# Side-chain swaps in a minibinder against a GGDEF domain-containing protein

The target was a GGDEF domain-containing protein from Lactobacillus equicursoris. Its site combined a helical surface rich in leucine, isoleucine and threonine with strand and loop residues, including a tyrosine and an arginine.

Target sequence: MFVFVAAGVLTQDLSDGYIRTAGLTINIAFTILILDYQIIDLETSDQTINQKERIILTDPLTGLKSRYAYEALLKNDASPLRERQLTAFSIDINGLKHVNDTYGHAAGDILIKSAAQIIQKTFVGNPCYRTGGDEFAVVVYGSEDRGQELLEKLSKEEQRANQNLQLKVSLAAGMAFSQENPNGNMKELMIIADQRMYNDKRKYYMDPKHDRRRR

The binder had 91 residues and three helices.

Starting sequence: SVDFSPVNSATDMNNDLVKDVKDGKGSKLEILLQMSDTATAALNVAIENAAMWAEIAGKPDKKEEKKDANIILDTLIKINDTLIKILKIYQ

Computed backbone of the complex, before any changes:
């Protein structure tokens, strides 16, 4: 129903392009609301299964998708990457254990939330997962150039956020573009991204300014 | 000068979604979550396209940019129409 009302707005004169765009934006927002309602309705119709799935699909600390949601992605997306354009990102927080050990777990949780906000702001519109205590994953659709732009944006958003944060965030990141391994699948692509992220993380701990006993 | 990369990315997500629905892959919940991801990508493209229209709408020398911005809008309409069709399957 709401889609048809907004479609009426979208048939206005092309000279009103911003009005057409505004109408479409509202229509897509209603589509998202309908999707949210359907997801909630599904959850209420099977209380035991829906309760477990709802709890485990969203990371309660960050609001990002959970590790369970990430593992479900890898299990259910076994299709070859041959005809797809997407980039996998693996991201890790440098020095989280040190923050936990020095300032306590409440401070570590603040650092995790700050990292998640930086990631979410960088990758707006793409699924973001918290895959571990200090680990995140993102799937971005598009050309390799878009992936590289978002990697650069991640660094810029980290720098911008750190101007206003008492606990500074340092992120290690690796990316892998689907056409690097066209016969592979999403799991294999994420392994490549993980390796590149790990290499970046090692550079952080090789800096003499950082505690080599901790990550 | 109009960047089509974001709308092409949303189109790719939508195409993957359509293929999964056609092939019967994924649970109802997994398909709905994939649709939500696709819709969110489309929404962000629409917001950026609105910002571009705010800058170019009053400028007569931006005719090519306006044409490209309308192509983006038409593509996003098709993505949203596809999502509504899939929603009817799962209502």
């Amino acid at each position: 129903m709401f889609v048809f009302v907004a479609a009426g707005v979208l048939t206005q004169d092309l000279s009103d392009g911003y009005i057409r765009t505004a109408g479409l934006t509202i229509n897509i927002a209603f589509t998202i609301l309908i999707l949210d309602y359907q997801i909630i309705d599904l959850e209420t119709s099977d209380q035991t299964i829906n309760q477990k799935e709802r709890i485990i699909l969203t990371d309660p600390l960050t609001g990002l998708k959970s590790r369970y949601a990430y593992e479900a992605l890898l299990k259910n997306d076994a299709s070859p990457l041959r005809e797809r354009q997407l980039t996998a990102f693996s991201i890790d927080i440098n020095g989280l254990k040190h923050v936990n050990d020095t300032y306590g777990h409440a401070a570590g949780d603040i650092l995790i939330k700050s990292a998640a906000q930086i990631i979410q702001k960088t990758f707006v519109g793409n699924p973001c997962y918290r895959t571990g205590g200090d680990e995140f994953a993102v799937v971005v659709y598009g050309s390799e150039d878009r992936g590289q732009e978002l990697l650069e944006k991640l660094s810029k958003e980290e720098q911008r956020a750190n101007q206003n944060l008492q606990l500074k965030v340092s992120l290690a990141a690796g990316m892998a573009f689907s056409q690097e391994n066209p016969n592979g699948n999403m799991k294999e692509l994420m392994i490549i991204a993980d390796q590149r992220m790990y290499n970046d993380k090692r550079k952080y701990y090789m800096d003499p300014k950082h505690d080599r006993r901790r990550r | 000068s109009v960047d089509f990369s974001p709308v092409n990315s949303a189109t790719d997500m939508n195409n993957d979604l359509v293929k999964d629905v056609k092939d019967g892959k994924g649970s109802k919940l997994e398909i709905l979550l994939q649709m939500s991801d696709t819709a969110t990508a489309a929404l962000n493209v629409a917001i950026e396209n609105a910002a571009m229209w705010a800058e170019i709408a009053g400028k007569p020398d931006k005719k090519e940019e306006k044409k490209d911005a309308n192509i983006i809008l038409d593509t996003l309409i098709k993505i949203n129409d596809t999502l509504i069709k899939i929603l009817k399957i799962y209502q």

All structures and binding effects were computed, not measured, and each outcome reflected how a predictive model rated the interface. Each variant was made from the best design so far, called the baseline, and compared with it.

## D16S + L29K + N80Q

The variant D16S + L29K + N80Q scored far below the starting design. Binder D16 had formed a salt bridge with target R84 and a hydrogen bond to target Y141. Binder L29 had rested against target L42, while binder N80 touched target I28 and hydrogen-bonded to T31.

The variant could not be placed reliably. Losing a charge pair or putting lysine beside leucine could have hurt, but no swap could be singled out.

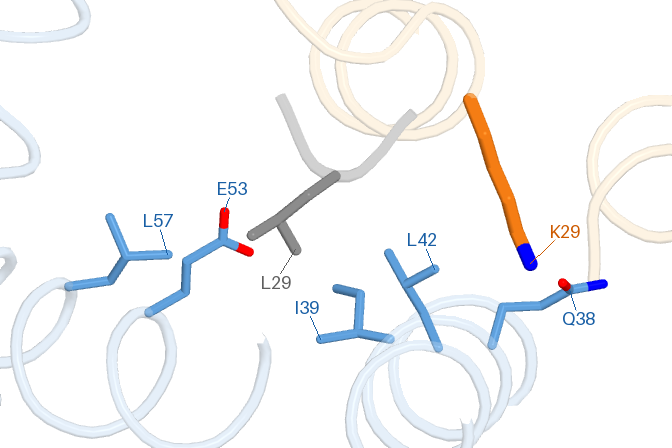
L29K is laid onto the earlier pose, with the old side chain gray, the new one orange and target residues, including Q38, I39 and L42, blue. The close-ups each come from a single predicted structure, whose polar contacts are dashed; only those that persist from model to model count as bonds in the text.

## A50Q

A50Q was predicted to be deleterious. The alanine, in binder helix 2, had only grazed target T21, and glutamine left no dependable pose. A small residue with little contact may still occupy a space too tight for a longer one.

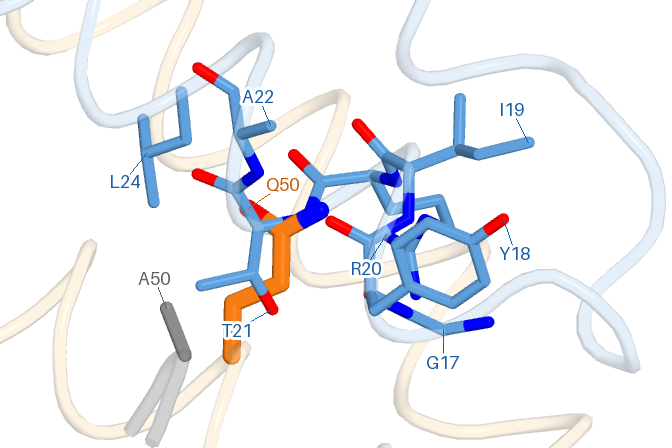
A50Q is overlaid on the earlier pose near target Y18, T21 and L24.

## L32V + W53L

Together, L32V + W53L scored below the baseline. In binder helix 2, L32 had packed against target Q38 and I39, and W53 had covered target G17 and Y18 while hydrogen-bonding to T21. The new pose was uncertain. Both swaps shrank side chains, and leucine lacks tryptophan's hydrogen-bond donor, so either might have contributed.

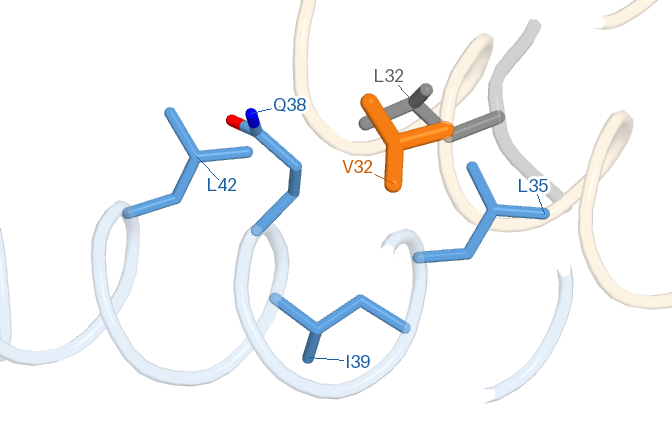
L32V is shown with target L35, Q38, I39 and L42.

## N80Q

On its own, N80Q scored above the baseline and was kept. In binder helix 3, glutamine preserved asparagine's contact with target I28 and hydrogen bond to T31. It also reached target L24 and hydrogen-bonded to the backbone of N27.

The extra methylene probably offered useful reach in this pose. The earlier triple variant's decline therefore seemed to involve D16S, L29K or the combination.

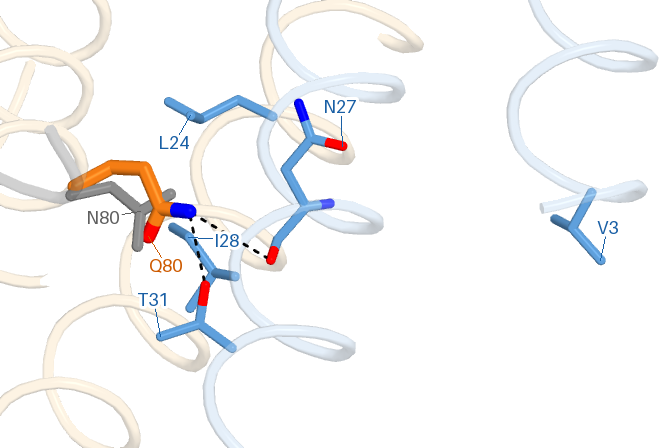
N80Q appears beside target L24, N27, I28 and T31.

## E30F + L43A + A46S

The helix 2 swaps E30F + L43A + A46S were predicted to be beneficial, and all three were carried forward. Binder E30 had merely brushed target L57, whereas F30 lay against target L73, N76 and D77. Binder A43 retained leucine's contact with target I28 but lost I32. Binder S46 stayed against target T25 and added hydrogen bonds to it and to the backbone of T21.

The pose also shifted. Binder S5 hydrogen-bonded to target R146, binder P6 and M13 met target V124 and P127 respectively, and binder Q80 lost its bond to target N27. A broad aromatic ring and a hydroxyl facing threonines both plausibly helped, though their effects were not separated.

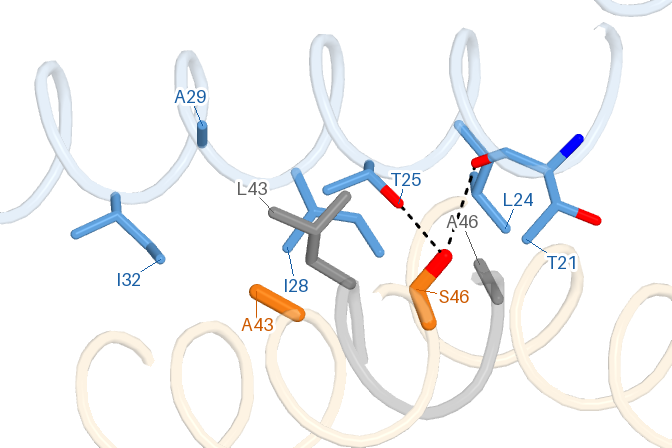
A46S and L43A are shown with target T21, T25, I28 and I32.

## Q34R

With Q34R, the design scored far below the baseline. The glutamine in binder helix 2 had hydrogen-bonded to target Y141, and no reliable arrangement emerged with arginine. Its greater length, or its positive charge near target R84, may have been hard to accommodate.

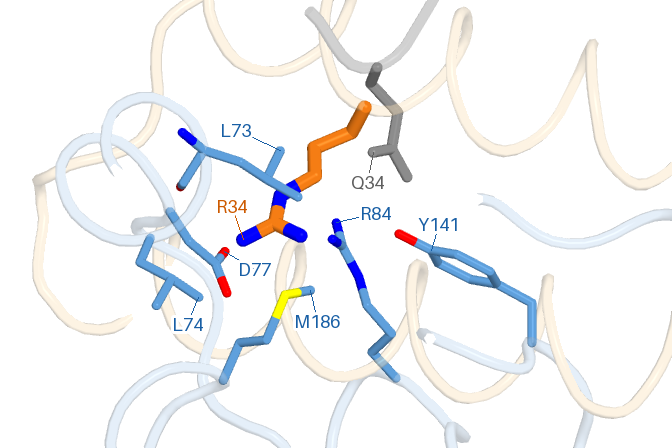
Q34R is laid onto the earlier pose among target L73, D77, R84 and Y141.

## S9N

S9N, in binder helix 1, was predicted to be deleterious. Serine had made only glancing contact with target G125, N126, Y141 and R146. Asparagine hydrogen-bonded to target N126 and the backbone of Y141.

Elsewhere, binder L87 gained contact with target L35, but binder K25 lost its salt bridge to target E83, and binder D12 and F30 parted from target G142 and D77 respectively. The local bonds apparently did not repay these wider losses.

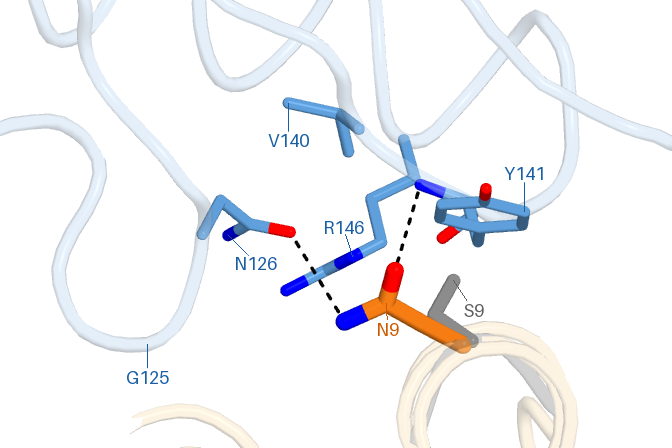
S9N is shown near target N126, Y141 and R146, with the old binder laid onto the new pose.

## T38V + T75K

The pair T38V + T75K scored far above the baseline and was adopted. Neither binder position, 38 in helix 2 or 75 in helix 3, touched the target consistently before or after. Elsewhere, binder S9 gained hydrogen bonds to target N126 and R146, and binder D12 gained a salt bridge to R146. Binder S5 lost its bond to that arginine, and binder D20 its salt bridge to target R84.

Direct contacts did not explain the gain. One or both swaps may have altered how the binder's helices sat together.

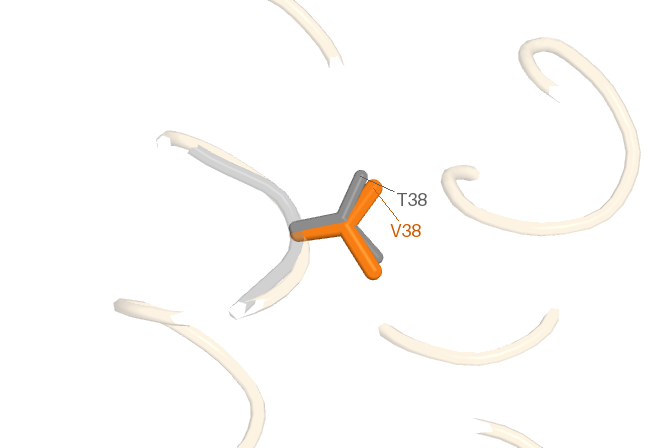
T38V is shown with no target residue close enough to draw.

## F30I + L76E

F30I + L76E was predicted to be strongly deleterious. Binder F30 had spanned target L73, N76 and D77, and binder L76 had leaned on target L24. The variant had no trustworthy pose. Isoleucine lacks the flat ring, and glutamate would bring charge against a nonpolar side chain, so either could have disrupted packing.

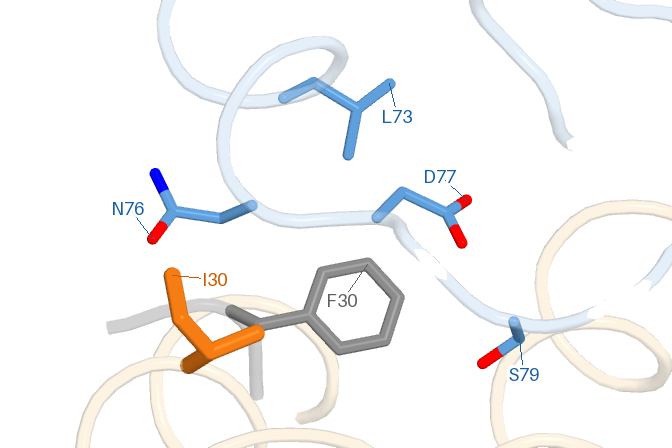
F30I is overlaid on the earlier pose beside target L73, N76 and D77.

## L32G

The single swap L32G scored far below the baseline. Binder L32 had nestled against target Q38 and I39, but glycine scarcely reached I39. Helix 1 gained contacts with target Y141 while losing others, including the backbone hydrogen bond between binder A10 and target G125.

Glycine removes packing surface and tends to destabilize helices, and both probably mattered. The result for L32V + W53L was also consistent with a need for leucine's bulk.

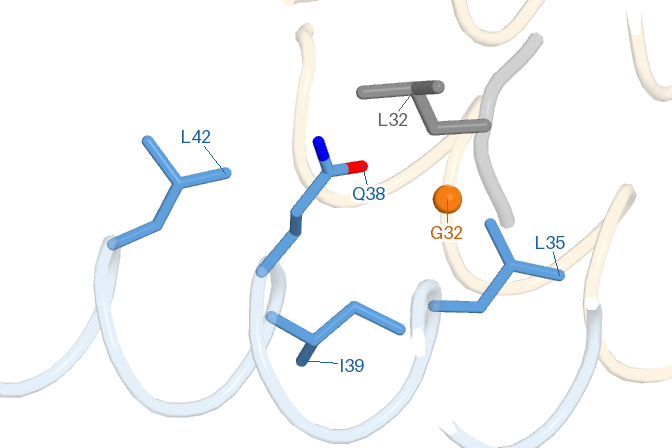
L32G appears with target L35, Q38, I39 and L42.

## S5T + F30Q + E64D

Combining S5T + F30Q + E64D gave a variant that scored below the baseline. Binder T5 packed against target R146, which serine had only skimmed, and binder position 64 had no lasting target contact either way. Binder Q30 kept only target N76 of the ring's partners.

Binder L33 also lost contact with target L73, and binder S9 its bond to target R146. Reduced cover of the target leucine was a plausible cause, though not an isolated one.

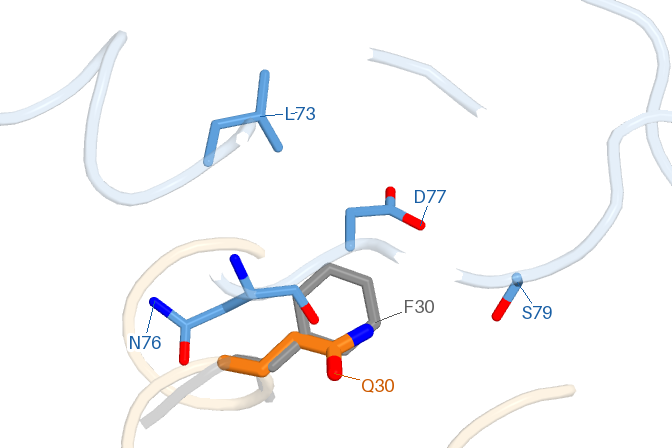
F30Q is shown beside target L73, N76 and D77.

## F30Y + L33P

A strongly deleterious effect was predicted for F30Y + L33P. Binder Y30 still met target L73 and N76, though not D77. Binder L33 had fitted against target I39, A72 and L73, whereas proline only brushed target I39, L57 and K65. Binder S9 also lost its bonds to target N126 and R146.

Proline lacks the backbone NH that a helix uses for hydrogen bonding, making it the likelier cause, although tyrosine was not tested alone.

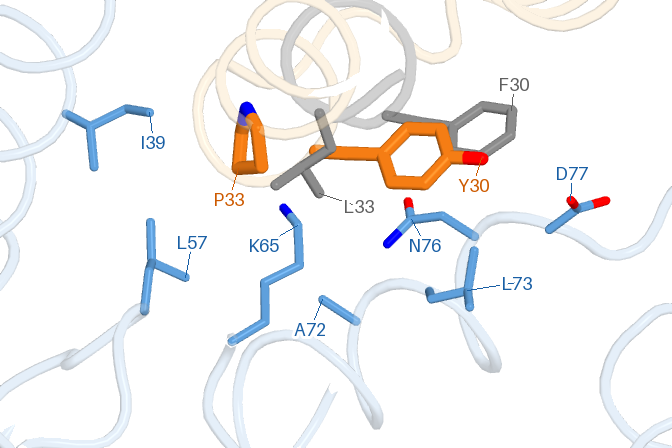
F30Y and L33P are shown with target I39, A72, L73 and N76.

## P6E + L76M

P6E + L76M scored far below the baseline. Binder P6 had sat against target V124, while glutamate made only faint contact with target R146. In binder helix 3, M76 hardly touched target L24, where leucine had packed.

Binder S9 traded its hydrogen bonds for packing contacts, and binder A10 lost its backbone bond to target G125. Both swaps weakened nonpolar contacts, so either could have mattered.

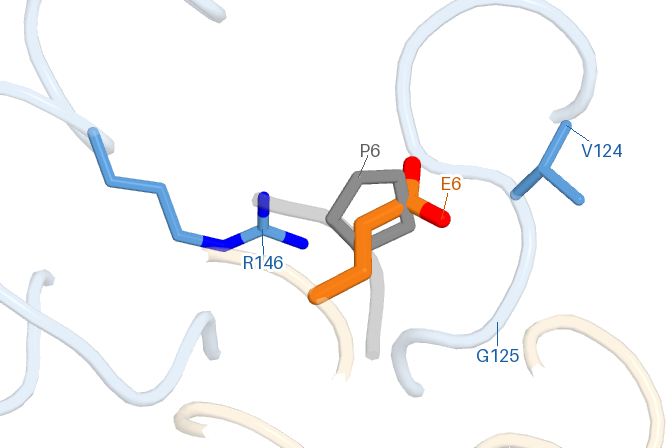
P6E appears near target V124, G125 and R146.

## S27T + W53Q + Q80N

The variant S27T + W53Q + Q80N was predicted to be deleterious. Each binder position kept its partners: loop residue T27 grazed target N76, Q53 lay on target G17 and Y18, and N80 touched target L24 and I28 and hydrogen-bonded to T31. Reaching L24 thus did not require glutamine here.

These contacts left the decline unexplained. More distant losses may have contributed, including salt bridges from binder D12 and K19 to target R146 and E83 respectively.

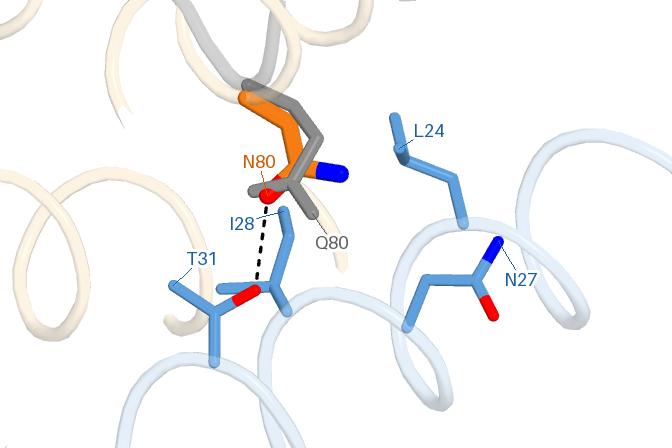
Q80N is shown with target L24, N27, I28 and T31.

## D3Q + D37W

With D3Q + D37W, the design scored far below the baseline. Binder loop position 3 had no persistent target contact in either form. Binder D37, in helix 2, had packed against target K65 and P127, formed a salt bridge with K65 and hydrogen-bonded to Y129.

Tryptophan kept none of these, and helix 1 lost contacts too. Replacing a small, well-paired acid with a bulky ring was the more probable cause.

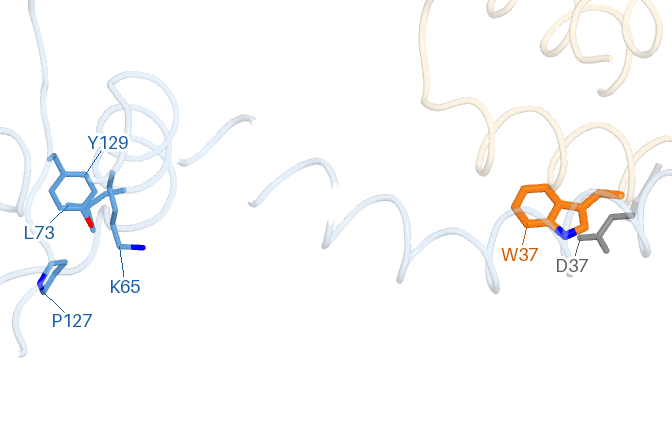
D37W appears among target K65, L73, P127 and Y129.

## The final design

The best design carried E30F + T38V + L43A + A46S + T75K + N80Q. It scored far above the start, and its interface was predicted with confidence.

Final sequence: SVDFSPVNSATDMNNDLVKDVKDGKGSKLFILLQMSDVATAAANVSIENAAMWAEIAGKPDKKEEKKDANIILDKLIKIQDTLIKILKIYQ

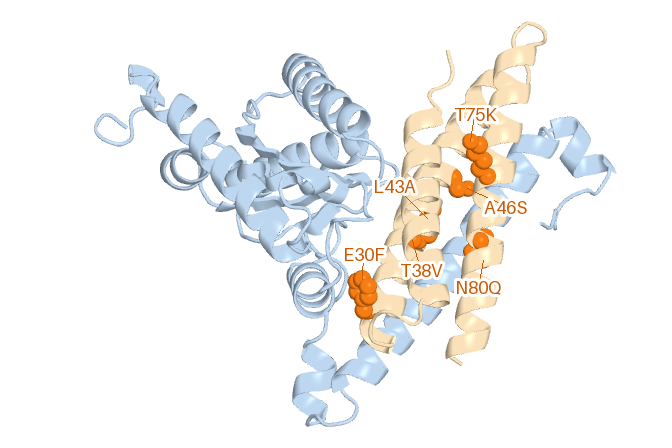
The final complex shows the target in pale blue, the binder in pale orange and side chains that differ from the start as orange spheres.

## What the predictions favored

Along the target's helical surface, the predictions favored nonpolar packing, with leucines at binder positions 29, 32, 33 and 76, tryptophan at 53, and phenylalanine at 30 against target L73. Binder S46 and Q80 supplied hydrogen bonds to target threonines, and alanine was preferred to glutamine at 50.

The favored polar contacts paired binder D12, D16 and D37 with target R146, R84 and K65 respectively. In helix 1, a small S9 bonded to target N126 and R146, while P6 covered target V124. Binder V38 and K75 were favored as a pair despite lacking steady target contacts.

The predictions argued against glycine at binder position 32, arginine at 34 and asparagine at 9. With less certainty, because the swaps came in groups, they also argued against proline within helix 2, charges at nonpolar contacts and a bulky ring in place of D37.